# A minibinder at the tryptophan strand of TsaE

A tryptophan sits midway along a β-strand of TsaE, a tRNA threonylcarbamoyladenosine biosynthesis protein from Rhodospirillales, and a 71-residue minibinder lies alongside it. Every structure and effect described here comes from prediction, with no binding measured.

Target: MRRMMTFAAVLKSLEDTRAMGACLARCLPSGAVCLLRGDLAAGKTTLVKAVCAQYAIAPQAVTSPTYTIANWYEGDVVVCHVDFYRLESPDDLYNLDDGDWLNPDGPTFIEWPDVALNFLKGVDTLEISLGNVDGDTAARRVTVSARGESYGALFSALGALAEVRGLTVLAPGSDKGAHAPC

Starting binder: MFLFFILERVKEILRKPGKGTTIRLAINAAGISKEDIEDFFEKIRKKVKEKGFDAELRKKSENRYLIKIIF

Modelled complex:
């Protein structure tokens, strides 16, 4: 069983989110499949904008693909952006061509990914969960996890980012109850 | 209708398009007639052409279309 790599921190501001986006843009392997989790307004599309900005993709071109199956942004790197919010079952995925929503030459970001998990079985995915921080509307809790050594450089870069920006690094899974601070 | 929301998002992108950005929108048109898809694309094409850019429609399969917008 391959080792799970994890990183968890508090992003204190939009600037921290942009800096994390830059780490992702620099360190994601070709064909990475990134699963984005979190409630509405948790910052999922904002993180995609931050990655795309590093590839000369205009921020206003990046919009939630809730009404399409996939948006493809062609900058210095091609990014596929997917939102499965409107899919009702895994059967809806089998009516799609993989070429419509998976990018072998750059990253694919999937919002609301649960319907696709069985389809992605055997794919080394990067999971990114964003959540709010009670009492701080600018801050976001972020958790990143992946299996596969191709993500090792990303996790090293995230650790360095946390040190450089003074992020509060969290122990993954340490908050198992109601005792966690906000 | 979801086509209306796609059109509104294209209009927003067209206000300040990024130089050298090409966008491809993958669309599931299940339950939408060929004529309605073509009318929808013509609305997009008109807006894109008004800004001096280009758009293409490609049918991928029975219910799947790609709209490519070239800035």
């Amino acid at each position: 069983m391959r080792r799970m790599m994890t990183f968890a921190a508090v992003l204190k501001s939009l600037e921290d989110t942009r800096a994390m986006g830059a780490c992702l843009a620099r360190c994601l392997p070709s064909g990475a499949v990134c699963l984005l989790r979190g409630d509405l307004a948790a910052g999922k599309t904002t993180l995609v904008k931050a990655v795309c900005a590093q590839y000369a993709i205009a921020p206003q071109a990046v919009t939630s693909p809730t009404y399409t199956i996939a948006n493809w942004y062609e900058g210095d790197v091609v990014v596929c952006h997917v939102d499965f919010y409107r899919l009702e079952s895994p059967d809806d995925l089998y009516n799609l061509d993989d070429g419509d929503w998976l990018n072998p030459d750059g990253p694919t970001f999937i919002e609301w990914p649960d319907v696709a998990l069985n389809f992605l079985k055997g794919v080394d995915t990067l999971e990114i969960s964003l959540g709010n921080v009670d009492g701080d509307t600018a801050a976001r809790r972020v958790t990143v996890s992946a299996r596969g050594e191709s993500y090792g450089a990303l996790f090293s870069a995230l650790g360095a980012l946390a040190e450089v920006r003074g992020l509060t690094v969290l122990a993954p899974g340490s908050d198992k109850g109601a005792h966690a601070p906000c | 209708m979801f086509l209306f929301f796609i059109l509104e998002r294209v209009k927003e992108i067209l206000r300040k398009p990024g130089k050298g950005t090409t966008i491809r929108l993958a669309i599931n048109a299940a339950g939408i007639s060929k004529e309605d898809i073509e009318d929808f694309f013509e609305k997009i094409r008109k807006k894109v052409k008004e800004k001096g850019f280009d758009a293409e429609l490609r049918k991928k399969s029975e219910n799947r279309y790609l709209i490519k917008i070239i800035f």

The binder's first strand pairs with the target's through backbone hydrogen bonds to Ile69, Ala70, Trp72 and Glu74. Its first helix rests against target Tyr67, Thr68 and Ala61, while its Lys60 and Arg64 form salt bridges with target Asp100. Every swap is in the binder, and each mutant is compared with the parent sequence, the best design so far.

## Arg24→Trp/Ala26→Gly/Lys60→Val/Arg64→Trp

This mutant underperforms in silico and cannot be placed reliably on the target. It removes the salt bridges to target Glu74 and Asp100 and puts a flexible glycine in the pairing strand. Any of these could be responsible.

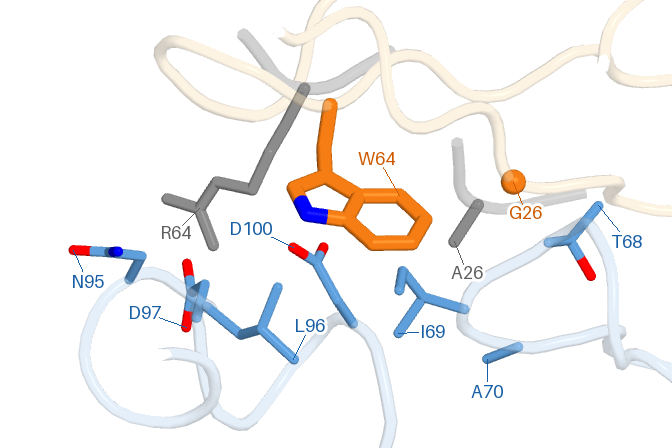
Arg64→Trp and Ala26→Gly overlaid on the parent pose near target Ile69, Ala70 and Asp100, with old side chains gray, new ones orange and target residues blue. Each close-up shows one of several predicted models, with close polar atoms joined by dashes; a bond that most other predictions lack is treated as absent in the text.

## Arg9→Ala/Gly20→Phe/Arg64→Asp

The combination underperforms in silico, again without a trustworthy pose. Binder Arg9 and Gly20 only graze the target in the parent, whereas Arg64 pairs with target Asp100. Aspartate there would face like charges, a plausible but unproven cause.

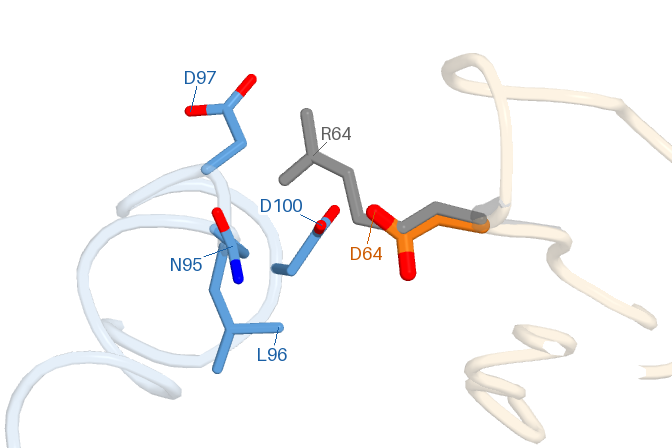
Arg64→Asp overlaid on the parent pose beside target Leu96, Asp97 and Asp100.

## Gly18→Pro

This single swap outperforms the parent by a wide margin in silico and is carried forward. The glycine hardly reaches target Ala58, but the proline ring sits against target Gln60 and Ala61. Proline also restricts the backbone, so it probably steadies the binder's loop as well as adding surface.

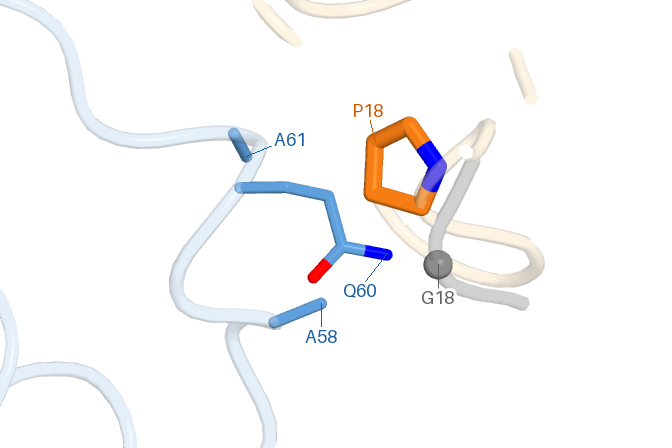
Gly18→Pro with target Ala58, Gln60 and Ala61.

## Phe2→Ile/Thr22→Ile

In silico, the pair outperforms the parent, and both swaps stay. Binder Ile2 meets target Tyr67 as the phenylalanine did, and Ile22 keeps threonine's backbone bonding and side-chain contact with target Glu74. The unchanged contacts do not explain the gain.

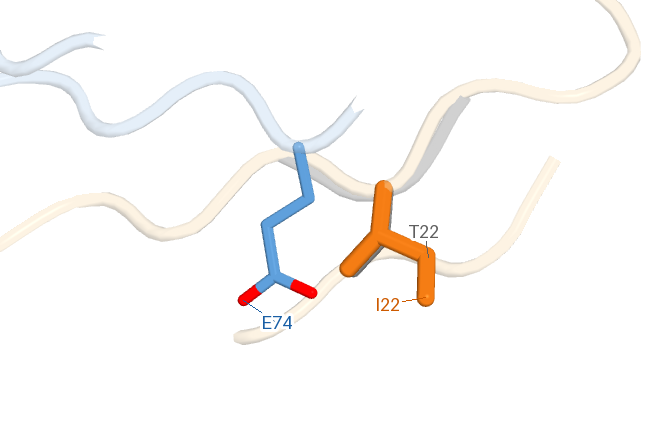
Thr22→Ile beside target Glu74.

## Arg9→Gln/Thr21→Ile/Arg64→His

This mutant matches the parent in silico and is set aside. Binder Gln9 preserves arginine's hydrogen bond to the target Ser64 backbone, and Ile21 turns a glancing approach into packing with target Ile57 and Glu74. His64 trades salt bridges to target Asp97 and Asp100 for a hydrogen bond to Asp100 and contact with Ile69 and Leu96. Gains and losses may cancel.

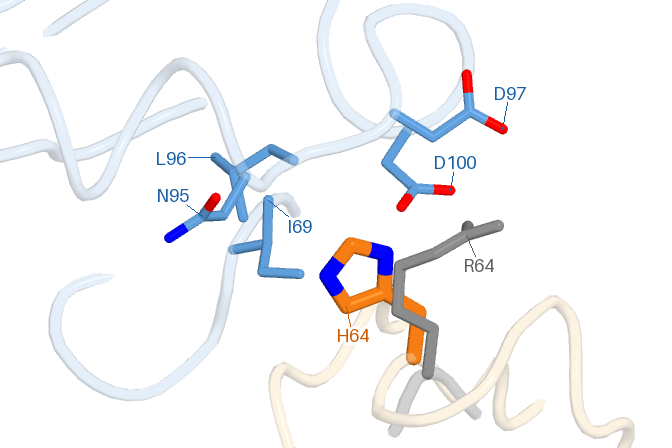
Arg64→His among target Ile69, Leu96, Asp97 and Asp100.

## Met1→Ser/Arg9→Gln/Ala26→Leu

Together these outperform the parent in silico and are adopted. Binder residue 1 makes no lasting contact, and Gln9 again retains the bond to target Ser64. Leu26 maintains the strand pairing while its side chain reaches target Ile69 and Asp100, where alanine touched Ala70. That added nonpolar surface is a likely contributor, though it is not tested alone.

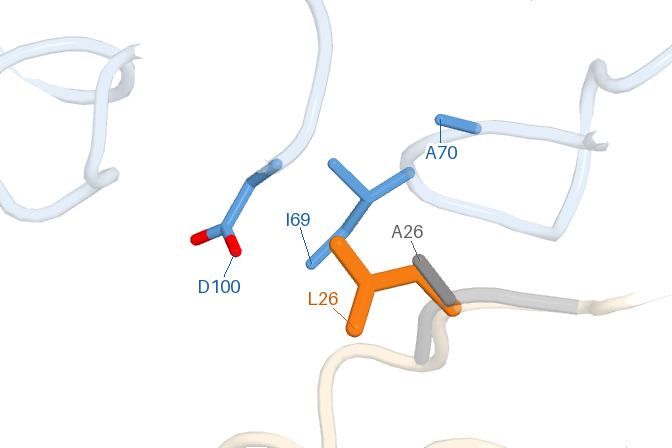
Ala26→Leu with target Ile69, Ala70 and Asp100.

## Val10→Ile

The swap makes no real difference in silico and is dropped. Neither side chain steadily touches the target, although binder Lys16 and Ile23 lose packing with target Gln60 and Tyr73, respectively.

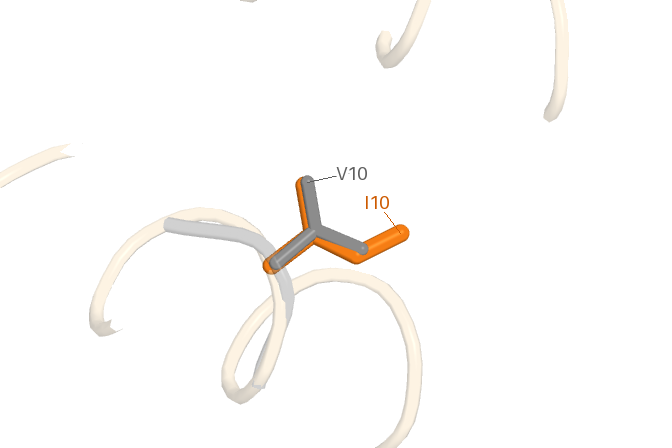
Val10→Ile, with no target residue close enough to show.

## Phe5→Tyr/Leu26→Val

The mutant runs level with the parent in silico and is not kept. Either aromatic ring lies against target Tyr67. Binder Val26 retains leucine's partners and also touches target Ala70, so a smaller branched side chain seems adequate.

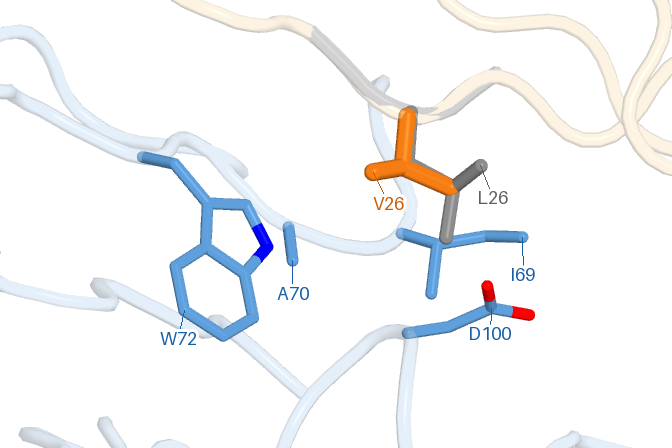
Leu26→Val near target Ile69, Ala70, Trp72 and Asp100.

## Phe5→Ser/Lys16→His/Pro18→Glu/Ile22→Ala

This set underperforms in silico. Binder Glu18 touches target Ala58 in place of Gln60 and Ala61, and His16 loses the backbone hydrogen bond to Gln60. Ser5 and Ala22 keep their partners with less surface. Given proline's earlier effect, its removal is the leading suspect.

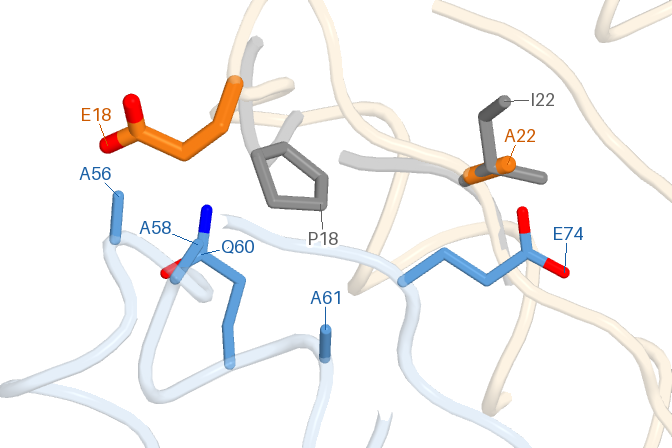
Ile22→Ala and Pro18→Glu with target Ala58, Gln60, Ala61 and Glu74.

## Lys16→Tyr/Lys60→Glu

In silico the pair ties with the parent, which stands. Binder Tyr16 keeps the backbone bond to target Gln60 but not the packing. Binder Glu60 gives up the salt bridge to target Asp100, suggesting that this bridge is dispensable while Arg64 remains.

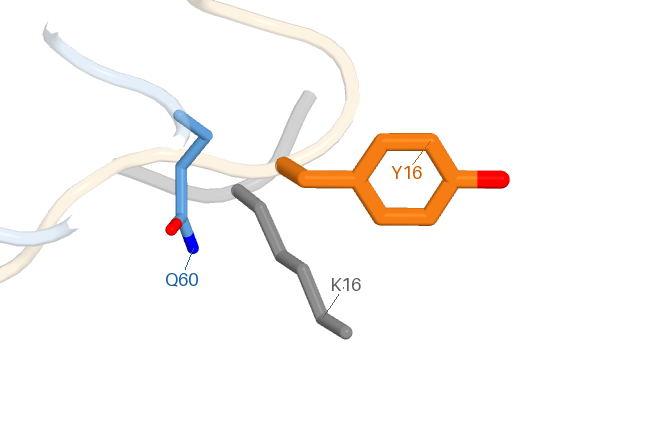
Lys16→Tyr beside target Gln60.

## Lys16→Ile/Ile22→Glu/Leu26→Phe

The mutant underperforms badly in silico, and the binder shifts position. Its Ile16 nearly loses target Gln60, and Glu22 makes its backbone bond with target Trp72 instead of Glu74. Phe26 abandons the strand pairing with target Ile69 and Ala70, lying among Ile69, Leu87, Asp92 and Leu96. Ring bulk, or repulsion between the glutamates, may push the strand out of register.

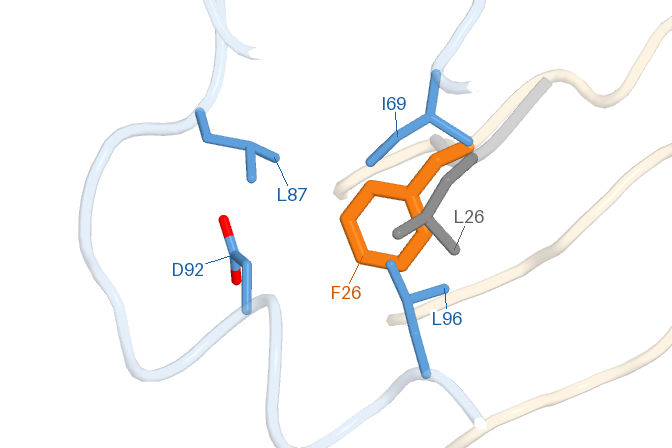
Leu26→Phe near target Ile69, Leu87, Asp92 and Leu96, with the old binder overlaid on the new pose.

## Phe5→Gly/Ile23→Leu/Leu66→Tyr

These swaps leave in silico performance about the same and are not retained. Binder Gly5 all but loses target Tyr67, and Leu23 holds target Tyr73 while releasing Ala61. Tyr66 brushes target Trp72 and Asp100, which leucine did not. The ring at binder position 5 appears not to be essential.

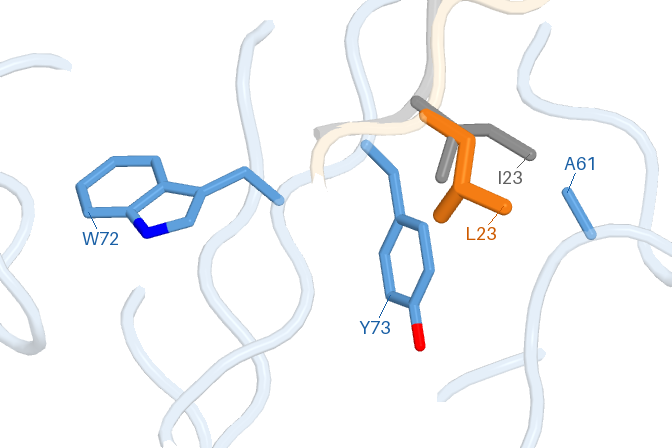
Ile23→Leu with target Ala61, Trp72 and Tyr73.

## Ile6→Leu/Arg24→Ala

Against the parent, this pair underperforms in silico. Binder Leu6 still meets target Tyr67 and Thr68. Ala24 keeps the backbone bond to target Trp72 but loses both the packing against it and the salt bridge to Glu74. That is the likelier cost, since arginine can lie along an indole ring while reaching a carboxylate.

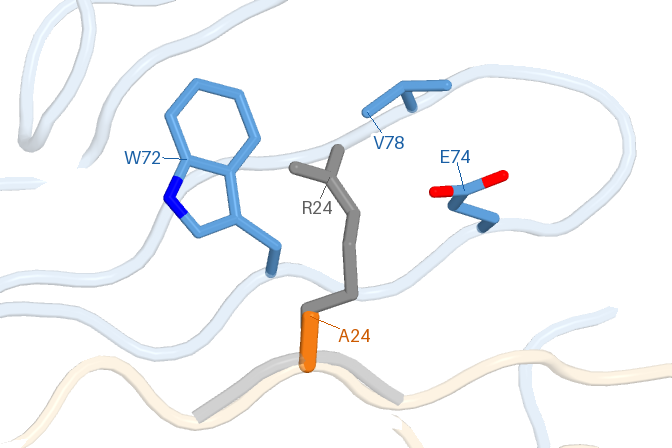
Arg24→Ala beside target Trp72 and Glu74.

## Ile22→Tyr/Ile23→Met/Arg24→Glu/Arg64→Lys

The mutant heavily underperforms in silico. Binder Tyr22 adds a hydrogen bond to target Glu74, and Lys64 preserves the salt bridges to target Asp97 and Asp100. However, Met23 loses target Ala61, and Pro18 loses its packing. Glu24 forfeits arginine's side-chain contacts and brings negative charge near target Glu74, probably a substantial part of the penalty.

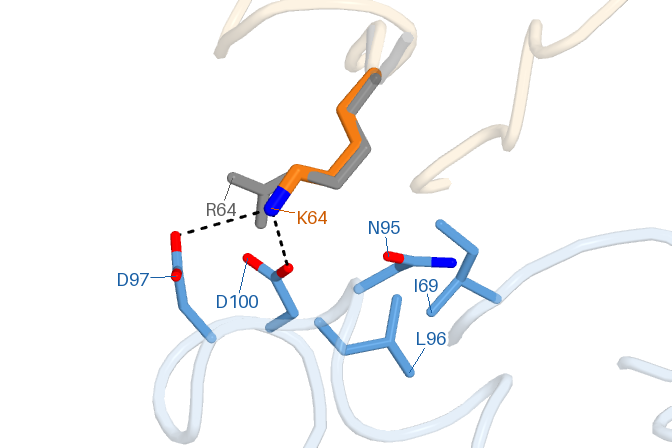
Arg64→Lys among target Ile69, Leu96, Asp97 and Asp100.

## Ile22→Asn

Asparagine performs on a par with isoleucine in silico, so the parent stays. It keeps the existing contacts with target Glu74 and adds a hydrogen bond, without net benefit. This position apparently need not be hydrophobic.

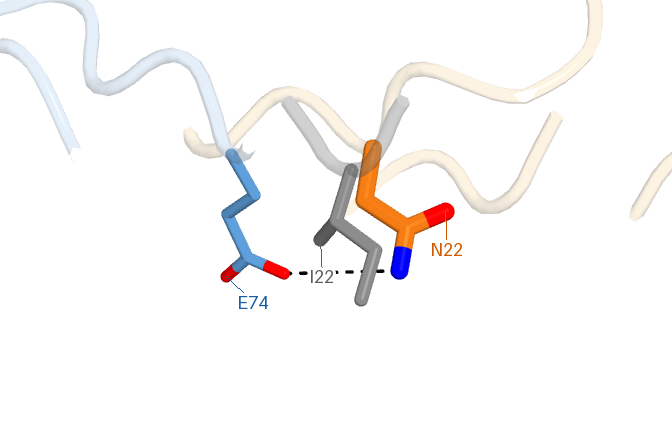
Ile22→Asn beside target Glu74.

## Lys16→Asp

The charge reversal is neutral in silico and is not taken up. The backbone bond to target Gln60 persists, and a further hydrogen bond replaces lysine's packing. Charge seems to matter little here.

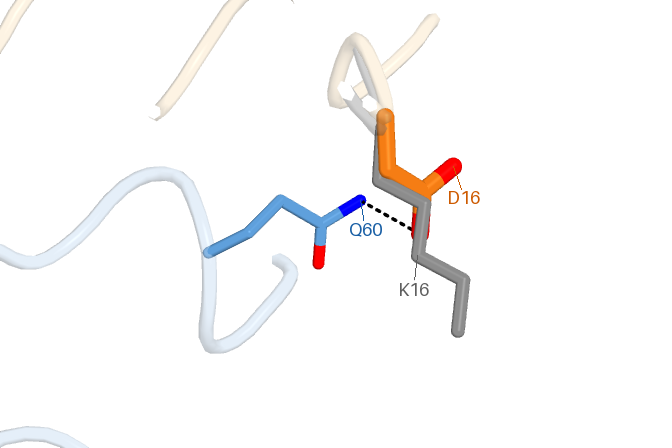
Lys16→Asp beside target Gln60.

## Pro18→Lys/Leu25→Glu/Arg64→Ala

This mutant underperforms severely in silico, with no dependable placement. It removes the loop proline, puts a charge where binder Leu25 meets target Asn71, and deletes Arg64's salt bridges. Their individual costs cannot be separated.

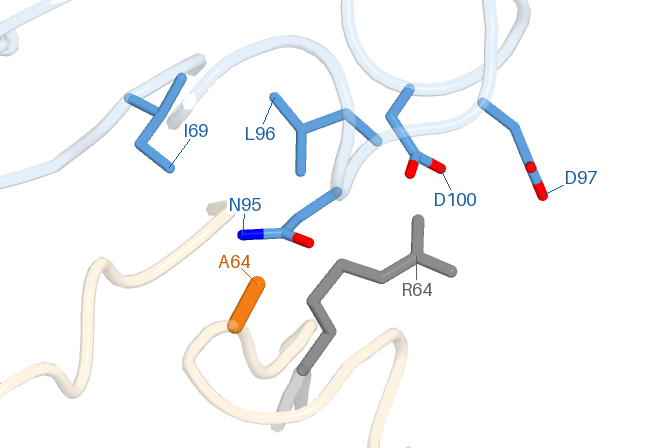
Arg64→Ala overlaid on the parent pose near target Leu96, Asp97 and Asp100.

## Lys16→Asp/Thr21→Ile/Leu66→Tyr/Ile67→Leu

The combination outperforms the parent sequence in silico and is kept. Binder Asp16 retains the backbone bond to target Gln60, Ile21 settles against target Ile57 and Glu74, and Tyr66 hydrogen-bonds to target Asp100. Binder Leu67 has no steady contact, while Lys60 gains a salt bridge to target Asp97. The first three swaps each appeared in neutral mutants, so no single one can be credited.

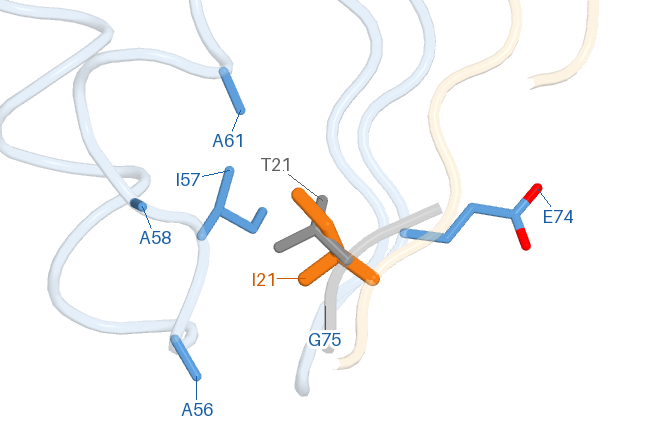
Thr21→Ile with target Ile57, Ala61 and Glu74.

## The best design

That last mutant is the overall best, far outperforming the start in silico with a confidently predicted interface. It carries Met1→Ser/Phe2→Ile/Arg9→Gln/Lys16→Asp/Gly18→Pro/Thr21→Ile/Thr22→Ile/Ala26→Leu/Leu66→Tyr/Ile67→Leu.

Final binder: SILFFILEQVKEILRDPPKGIIIRLLINAAGISKEDIEDFFEKIRKKVKEKGFDAELRKKSENRYYLKIIF

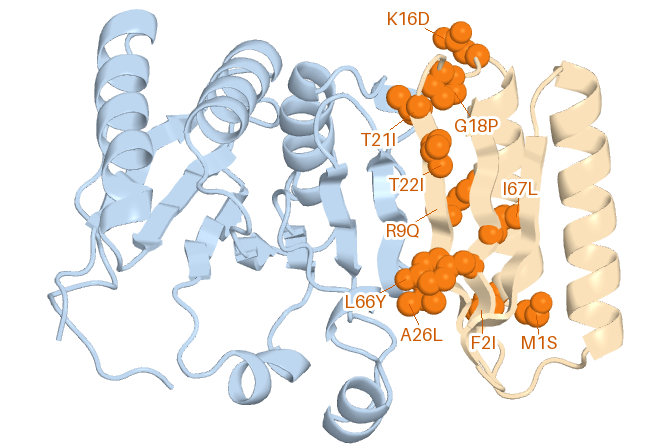
The final complex, with the target pale blue, the binder pale orange and side chains changed from the start as orange spheres.

## What TsaE wants from a binder

The predictions favor a strand held in register with target Ile69 to Glu74 through binder positions 22, 24 and 26. They favor arginine at 24, spanning target Trp72 and Glu74, and leucine or valine at 26, against target Ile69. Proline at binder position 18, beside target Ala61, gives the clearest individual gain.

Near target Asp97 and Asp100, the favored binder residues are arginine at 64, with histidine apparently tolerated, and perhaps a hydrogen-bonding tyrosine at 66. Nonpolar residues at binder positions 2, 6, 21, 23 and 25 supply packing, while 5, 16 and 60 look permissive.

The predictions argue against losing Pro18 or Arg24, placing glycine or a bulky ring at 26, and introducing acidic residues at 22, 24, 25 or 64. These warnings all come from combined swaps, so they remain inferences about predicted binding.